# Fitting a minibinder to a helical patch of NicS

How does a protein grip a surface that mixes small hydrophobic side chains, a tyrosine ring and polar backbone groups? Covering the nonpolar parts is favorable, but polar groups lose their water when buried. This is the problem that the HTH-type transcriptional repressor NicS, from Paenibacillus, poses for an 83-residue helical minibinder.

Target sequence: MKNDIQGKDVKLKILNAAKTLFAQKGYEGTTVRQICDEAGVALALVSYHFGGKENVFYALFETYAPSFLQKAYDLADPVADLQSLIREFARFRLAEPELINLLQQEVMMQSPRLEKVQHIVYALWLQLRAILEAGKRQGRFEYESLRHTVHFVVGTLIFTRNSPFLDPVLQSKEDLPVKEEQEDVIRYTISYILNGLKCNTP

Starting binder: SEDEELMERALAAIGDFFKAIARGDEEEVARVHRNRGDYGVDPAELDGFVIQFYQKYEAELQALDPDDDAGFRRLFEEWFASR

Structure prediction before any mutation:
């Protein structure tokens, strides 16, 4: 019991260090020694627990990917299902911004590592597709292209509002940043997506 | 004694891990880890020993020849006595 808890603690230290470093420097820009130094653990322990850097990468998703990514929606009310999906994703982005950033880096680089982890992500987007299809069949959503609509929704969910990329366009030297509550961001996101789907809910 | 028997079983297991790690033999590391329950030590207890031993003696273990069985035993016995 005591030793089992210690072993889990060391694994989590390695995973947390790796998550941070991979997100900051990329997978290729991060070494096992850097992970161990950040985690405060002996170098050999990555080999012992994981076998190597690539397996640490896979273990990040097995450990930190939230269970809602596997949620099955019943599609009885696709408007409510879509709102739930958006809300859960927004909470995931707040809780695990580094994991999402790492995934975005790997997608943009067309990383071969995606093959082992993409099933986790695709389950969610398959549910999004199903929700959009059900809503169109029920007359709740209107759109001309399912393909483009999926891309628009996914893009809206993934792109972070706190990205510094757009700060020069959106802020002036004289303005202080306005702190936005997560619930406001969720509400704006839902409203934008539903308006784009021509869905009028009160 | 039970303590001496535990020490010998853990030494055998951790010695195998040390040799495999020092030689860069990833398949052997995985095999020894997968089968670590076969050494007569509770696997969770053995994991704890590996963690504590490597955390304390990392520099010495990195410098130690993987074929220096006597050197490894001396280091492990020192750790085990003070654990």
């Amino acid at each position: 019991m005591k030793n089992d808890i210690q072993g889990k603690d060391v694994k989590l230290k390695i995973l947390n260090a790796a998550k941070t470093l991979f997100a900051q420097k990329g997978y290729e820009g991060t070494t096992v020694r850097q992970i161990c130094d950040e985690a405060g653990v002996a170098l050999a322990l990555v080999s012992y627990h994981f076998g190597g850097k690539e397996n640490v990468f896979y273990a990040l998703f097995e450990t930190y990917a939230p269970s809602f990514l596997q949620k099955a929606y019943d599609l009885a009310d696709p408007v409510a299902d879509l709102q739930s999906l958006i809300r859960e994703f927004a909470r995931f982005r707040l809780a695990e911004p580094e994991l999402i950033n790492l995934l975005q880096q790997e997608v943009m680089m067309q990383s071969p590592r995606l093959e082992k982890v993409q099933h986790i992500v695709y389950a969610l987007w398959l549910q999004l597709r199903a929700i959009l299809e059900a809503g169109k069949r029920q007359g709740r959503f209107e759109y001309e292209s399912l393909r483009h609509t999926v891309h628009f929704v996914v893009g809206t969910l993934i792109f972070t509002r706190n990205s510094p990329f757009l700060d020069p366009v959106l802020q002036s030297k004289e303005d202080l940043p306005v702190k936005e509550e997560q619930e406001d961001v969720i509400r704006y996101t839902i409203s934008y997506i539903l308006n784009g789907l021509k869905c009028n809910t009160p | 004694s039970e303590d001496e028997e535990l020490m010998e079983r853990a030494l055998a297991a951790i010695g195998d891990f040390f040799k495999a790690i020092a030689r860069g033999d990833e398949e052997e590391v995985a095999r020894v880890h997968r089968n670590r329950g076969d050494y007569g030590v509770d696997p969770a207890e053995l994991d704890g020993f590996v963690i504590q031993f490597y955390q304390k003696y990392e520099a010495e273990l990195q410098a130690l020849d993987p074929d220096d069985d006597a050197g490894f035993r001396r280091l492990f016995e020192e750790w085990f006595a003070s654990r």

All structures and binding outcomes here are computed estimates, and none has been measured. Each round mutates the baseline, the best design so far, and its mutations carry forward only if predicted binding improves.

## The rim and the target's tyrosine

Binder Gln62, on helix 3, only grazes target Arg33 and Leu43. Is the p.Gln62Asp variant predicted to outperform the baseline in binding?

No, it is predicted to underperform by a wide margin. Asp62 has no steady target contact. Binder His33 shifts from target Tyr48 to Phe50 and Gly51, while binder Ile51 and Gln55 lose target Leu45 and Val41, respectively. This rearrangement may account for the cost, though the local contacts do not explain it.

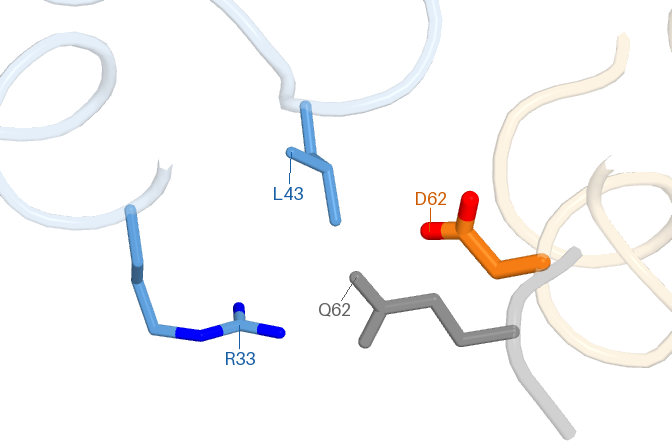
The p.Gln62Asp site, with the old side chain gray, the new one orange, and target Arg33 and Leu43 blue. Here and below, any dashes link polar atoms that lie close in one sampled model; only those that persist from model to model count as bonds in the text.

Binder His33, on helix 2, rests against target Tyr48. Is it true that p.His33Val leaves predicted binding unaffected?

No, predicted binding rises, and this variant becomes the baseline. Val33 meets the same tyrosine. A compact nonpolar side chain probably covers the ring without the cost of burying histidine's polar nitrogens.

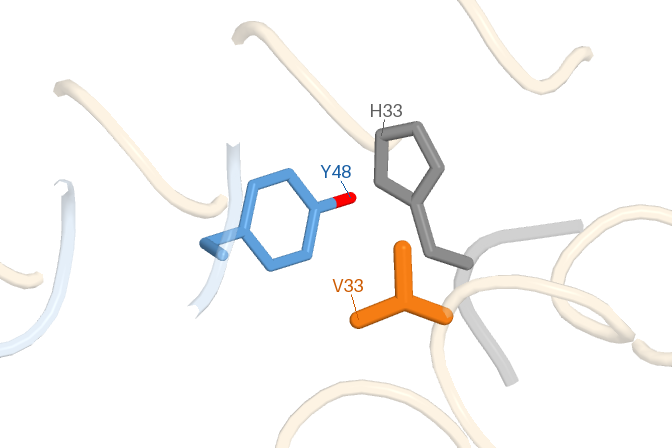
Binder p.His33Val beside target Tyr48.

## Around the target's loop

Binder Val50 touches target Tyr48, while binder Glu58 lies against target Ala42 and hydrogen-bonds to the backbone of Leu43. Is p.Val50Leu/p.Glu58Met likely to strengthen modelled binding?

No, it is predicted to weaken it greatly. Leu50 keeps the tyrosine contact, and Met58 touches target Val41 and Ala42 but lacks the hydrogen bond. That loss is a plausible cause, although other contacts also shift and the two mutations cannot be separated.

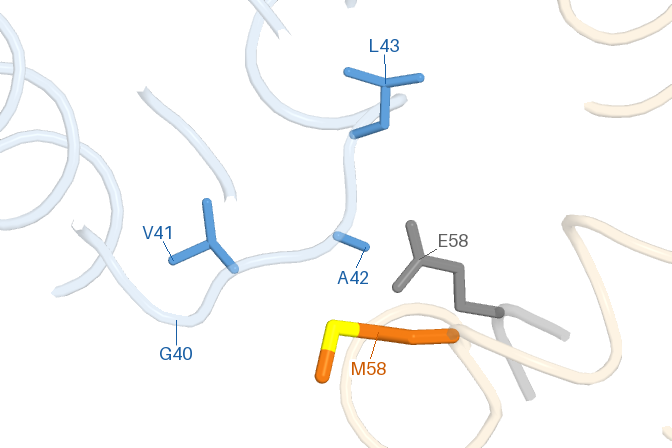
Binder p.Glu58Met with target Gly40, Val41, Ala42 and Leu43.

Binder Glu45 brushes target Asn3, and binder Glu58 holds its bond to target Leu43. If the budget covers only variants expected to bind better, does p.Glu45His/p.Glu58Trp qualify?

It does not; predicted binding goes down. His45 stays marginal, and Trp58 spreads over target Ala42, Leu43 and Ala44. The wider coverage apparently fails to repay the lost backbone bond, though His45 may contribute.

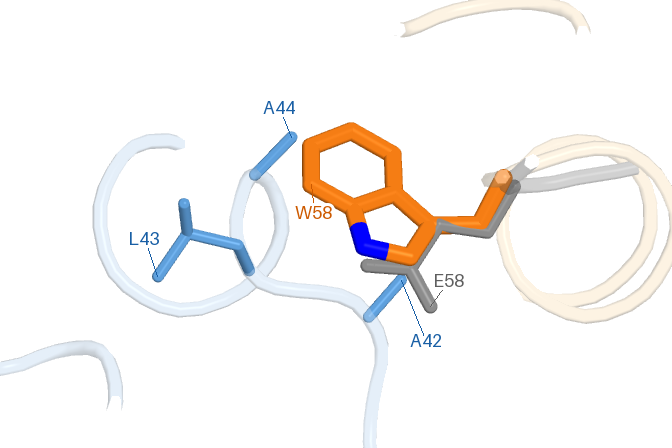
Binder p.Glu58Trp with target Ala42, Leu43 and Ala44.

Binder Ile21, on helix 1, scarcely reaches target Ala44 and Ser47, while binder Tyr54 sits on that alanine. Is p.Ile21Trp/p.Tyr54Phe predicted to be a poorer binder than the baseline?

No, it is a better one by computation, and both mutations join Val33 in the baseline. Trp21 covers target Leu43 and Ala44, and Phe54 keeps the alanine contact without a hydroxyl. The indole plausibly fills space that isoleucine leaves open, but neither mutation is tested alone.

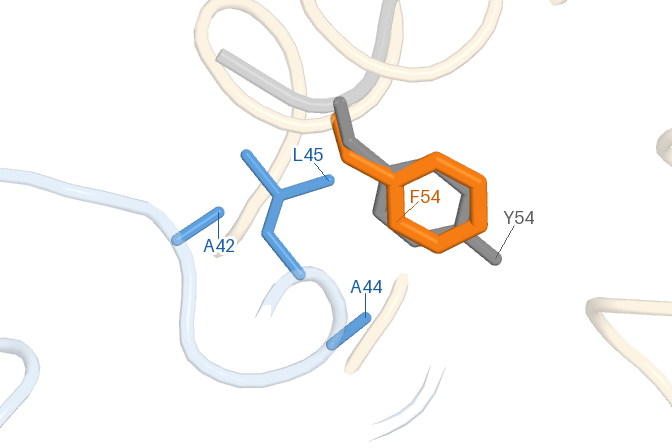
Binder p.Tyr54Phe with target Ala42, Ala44 and Leu45.

## Between the tyrosine and the target's first helix

Binder Ala44 skims target Asn3 and Asp4, while binder Asp47 leans on target Tyr48 and hydrogen-bonds to it. In which direction does p.Ala44Leu/p.Asp47Met push predicted binding?

Downward, in the model. Binder Leu44 reaches target Asp4, and Met47 touches target Gly7, Tyr48 and His49. However, the bond to the tyrosine disappears, as does the one from binder Gln55 to the backbone of target Gly40. These polar losses probably outweigh the added packing.

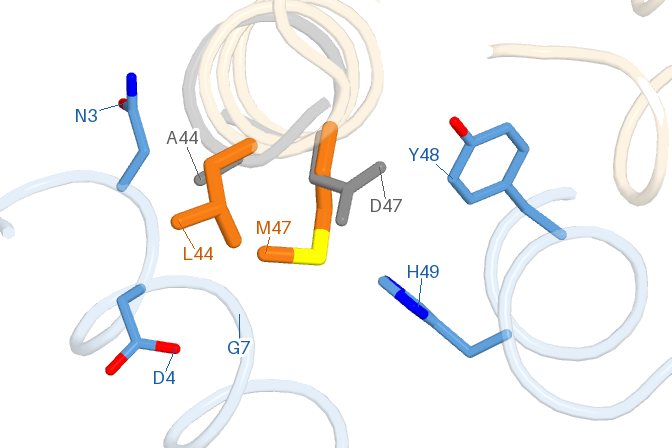
Binder p.Ala44Leu/p.Asp47Met with target Asn3, Asp4, Gly7, Tyr48 and His49.

With binder Glu45 just reaching target Asn3 and binder Asp47 bonded to target Tyr48, is it correct to expect p.Glu45Lys/p.Asp47Leu to outperform the baseline?

No, its computed binding falls far short. Lys45 remains peripheral, and Leu47 meets target Gly7, Tyr48 and His49 without a hydrogen bond. Binder Ile51 loses target His49, and binder Gln55 loses target Gly40 and Val41. Removing the aspartate is again the likely problem, though the charge reversal at 45 could matter too.

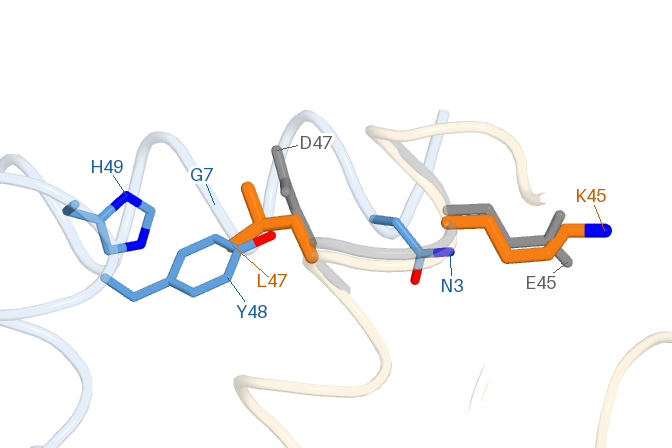
Binder p.Glu45Lys/p.Asp47Leu with target Asn3, Gly7, Tyr48 and His49.

## Over the target's Ala44

Binder Phe54 covers target Ala44, and binder Glu58 engages target Ala42 and the Leu43 backbone. Would p.Phe54Leu/p.Glu58Leu leave modelled binding unchanged?

No, modelled binding drops sharply. Leu54 makes only glancing contact with target Ala42, Ala44 and Leu45, and Leu58 keeps Ala42 but loses the backbone bond. Both losses probably count, and a new hydrogen bond from binder Trp21 to target Ser47 does not rescue the variant.

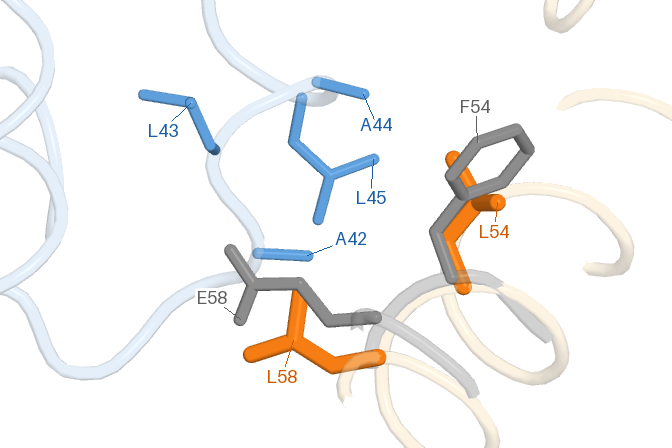
Binder p.Phe54Leu/p.Glu58Leu with target Ala42, Leu43, Ala44 and Leu45.

Binder Phe17, on helix 1, bridges target Ala44 and Tyr48. Is p.Phe17Lys expected to strengthen binding?

No, it is expected to weaken it severely. The variant cannot be placed reliably on the target, so its contacts are unknown. Presumably a flexible, charged chain is a poor substitute for a ring in this largely nonpolar spot.

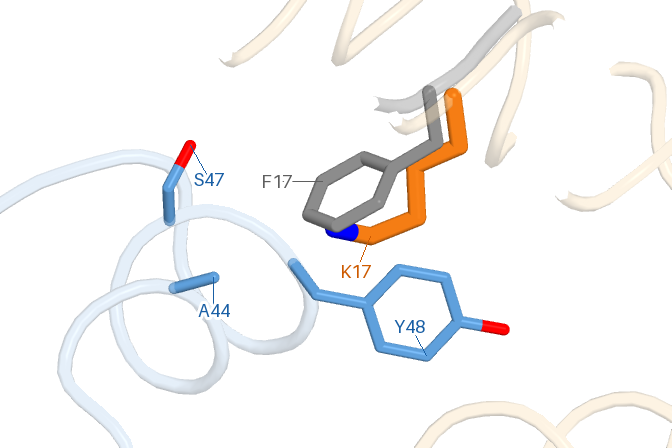
Binder p.Phe17Lys with target Ala44, Ser47 and Tyr48.

## Along the flanks

Binder Gly48 lies at the fringe of target Asn3 and Gln6. If only predicted improvements are worth making, does p.Gly48Thr qualify?

It does not; predicted binding is flat, so glycine stays. Thr48 settles against target Asn3, but a small contact at this polar edge probably buries too little to matter.

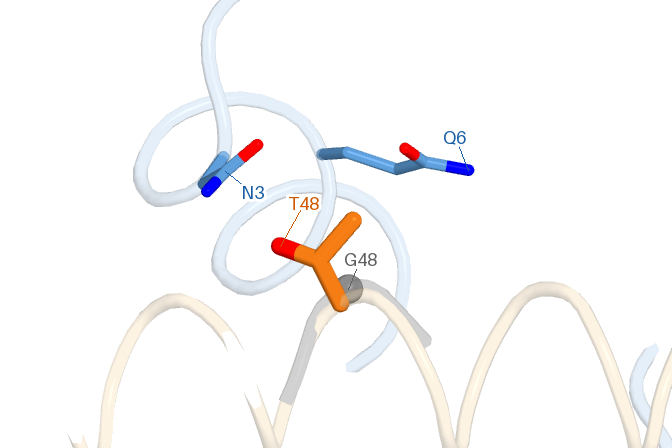
Binder p.Gly48Thr with target Asn3 and Gln6.

Binder Trp21 lies over target Leu43 and Ala44, and binder Val50 adjoins target Tyr48. Does the model make p.Trp21Tyr/p.Val50Ile a poorer binder than the baseline?

No, it predicts a roughly equivalent one. Tyr21 keeps target Ala44 and trades Leu43 for Ser47, while Ile50 stays on target Tyr48. Both mutations seem conservative enough to preserve the packing.

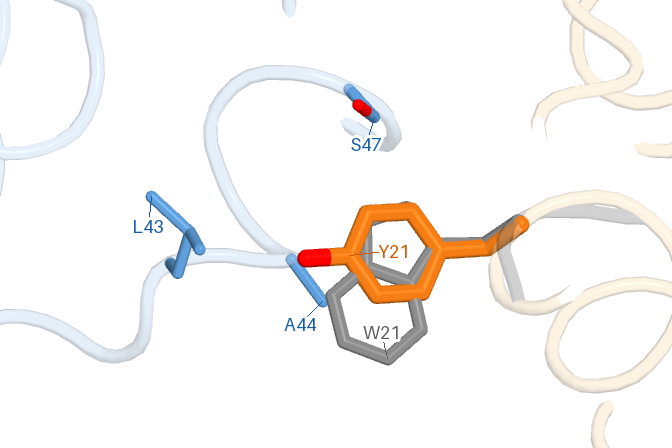
Binder p.Trp21Tyr with target Leu43, Ala44 and Ser47.

Binder Arg36, on helix 2, has only faint contact with target Tyr48. Which way does p.Arg36His move computed binding?

Nowhere; computed binding stays about level. His36 gains a hydrogen bond to the tyrosine, but this may only repay the cost of displacing water, especially as binder Asp47 already supplies a partner.

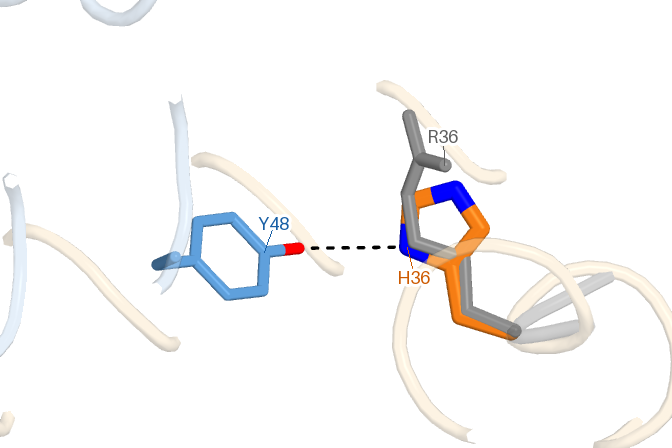
Binder p.Arg36His beside target Tyr48.

Binder Ala44 hardly meets target Asn3 and Asp4, while binder Gln52 hydrogen-bonds to target Gln6. Is it fair to predict that p.Ala44His/p.Gln52Ser outperforms the baseline?

No, predicted performance is on par. His44 rests against target Asp4, and Ser52 preserves the bond to Gln6. This edge appears to accept different polar side chains without rewarding them.

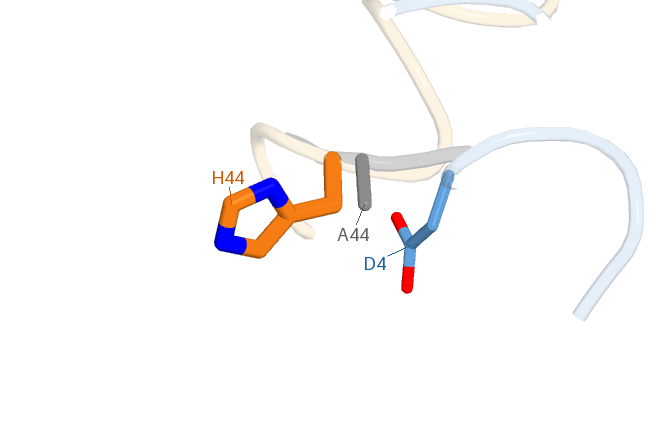
Binder p.Ala44His beside target Asp4.

## The contact face of binder helix 3

Binder Glu58 touches target Ala42 and bonds to the Leu43 backbone. Is it true that p.Glu58Phe alone has no effect on predicted binding?

No, predicted binding drops. Phe58 contacts both target residues, but its ring cannot replace the hydrogen bond. This single mutation supports the inference that the target's backbone NH needs an acceptor more than a nonpolar cover.

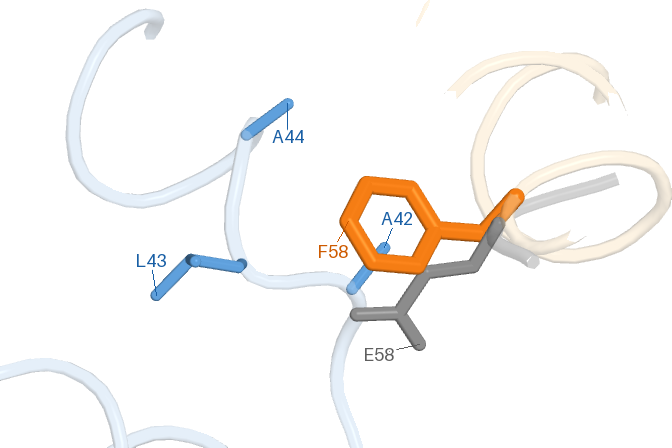
Binder p.Glu58Phe with target Ala42, Leu43 and Ala44.

Binder Trp21 and Phe54 share target Ala44, with the tryptophan also reaching Leu43. Is p.Trp21Val/p.Phe54Ile likely to strengthen computed binding?

No, the computation says it weakens it. Val21 merely grazes target Ser47, although Ile54 touches target Ala44 and Leu45 and binder Phe17 picks up Ser47. The smaller side chains probably enclose this patch less well than two rings, with each mutation's share unresolved.

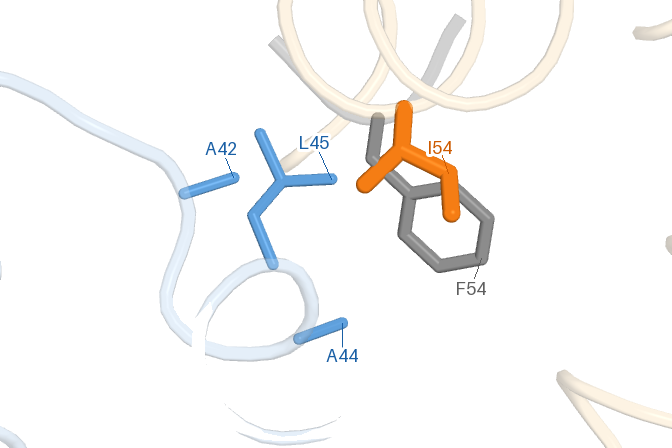
Binder p.Phe54Ile with target Ala42, Ala44 and Leu45.

Binder Asp47 both touches and hydrogen-bonds to target Tyr48. On a budget reserved for predicted gains, does p.Asp47Met alone earn a place?

It does not; predicted binding falls steeply. Met47 again touches target Gly7, Tyr48 and His49 without the hydrogen bond, suggesting that packing cannot replace the carboxylate. The milder drop with p.Ala44Leu/p.Asp47Met hints that binder Leu44 offsets some of the damage.

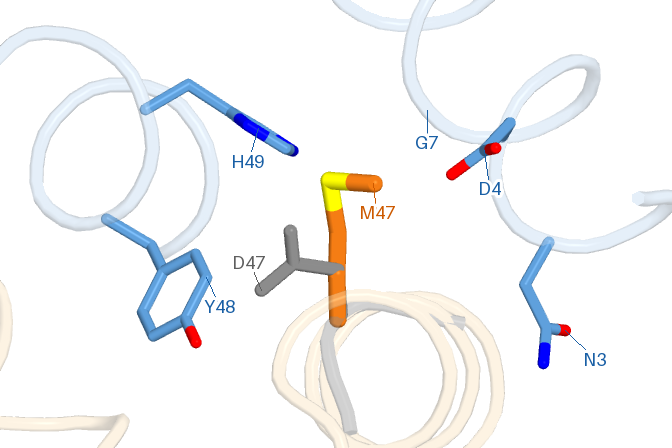
Binder p.Asp47Met with target Asn3, Asp4, Gly7, Tyr48 and His49.

Binder Glu58 engages target Ala42 and the Leu43 backbone, whereas binder Ala81, on helix 4, has no lasting target contact. Is p.Glu58Asp/p.Ala81Pro expected to be a poorer binder than the baseline?

No, it is modelled as about equivalent. Asp58 keeps both interactions, Pro81 stays off the interface, and binder Gln62 gains contact with target Leu43. Keeping the carboxylate at 58 seems to matter more than its exact reach.

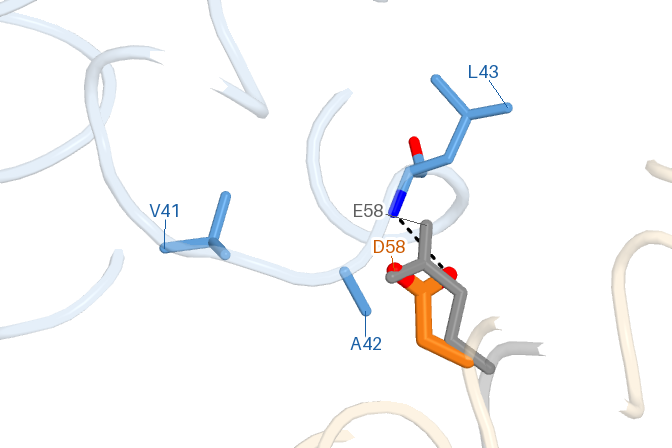
Binder p.Glu58Asp with target Val41, Ala42 and Leu43.

## The whole interface

The best design carries p.Ile21Trp/p.His33Val/p.Tyr54Phe. Its predicted binding is far better than that of the starting binder, and its interface is modelled with confidence.

Final sequence: SEDEELMERALAAIGDFFKAWARGDEEEVARVVRNRGDYGVDPAELDGFVIQFFQKYEAELQALDPDDDAGFRRLFEEWFASR

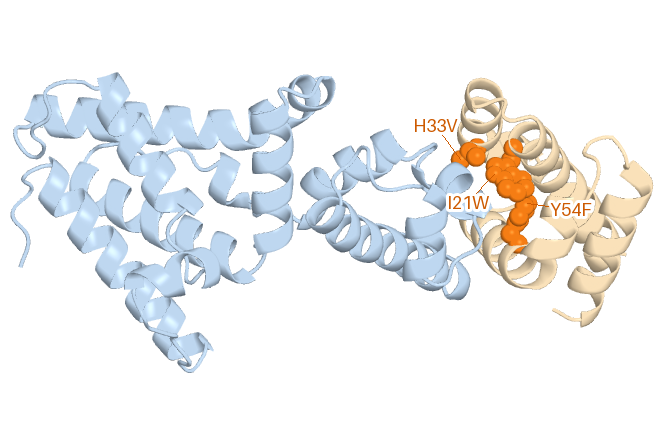
The final complex, with the target pale blue, the binder pale orange, and the side chains from p.Ile21Trp/p.His33Val/p.Tyr54Phe as orange spheres.

The predictions favor a nonpolar cover over target Ala44 and Tyr48. Aromatic rings at binder positions 17, 21 and 54 surround the alanine, while binder Phe17, Val33 and Val50 meet the tyrosine, with valine preferred to histidine at 33.

Beside that cover they favor two binder carboxylates: Asp47 for target Tyr48, and glutamate or aspartate at 58 for the backbone of target Leu43. The model also places binder Val29 on target Ser47, binder Ile51 against target Val10, Leu45 and His49, and binder Gln55 in hydrogen bonds with the backbone of target Gly40 and Ala42, though no round mutates these three.

Extra contacts from binder His36, His44 or Thr48 bring no predicted gain. The predictions argue against lysine at binder position 17, aspartate at 62, and smaller aliphatic replacements for the rings at 21 and 54, although those are tested only in pairs. Most consistently, they disfavor trading either carboxylate for a hydrophobic side chain, even one that touches more of the target.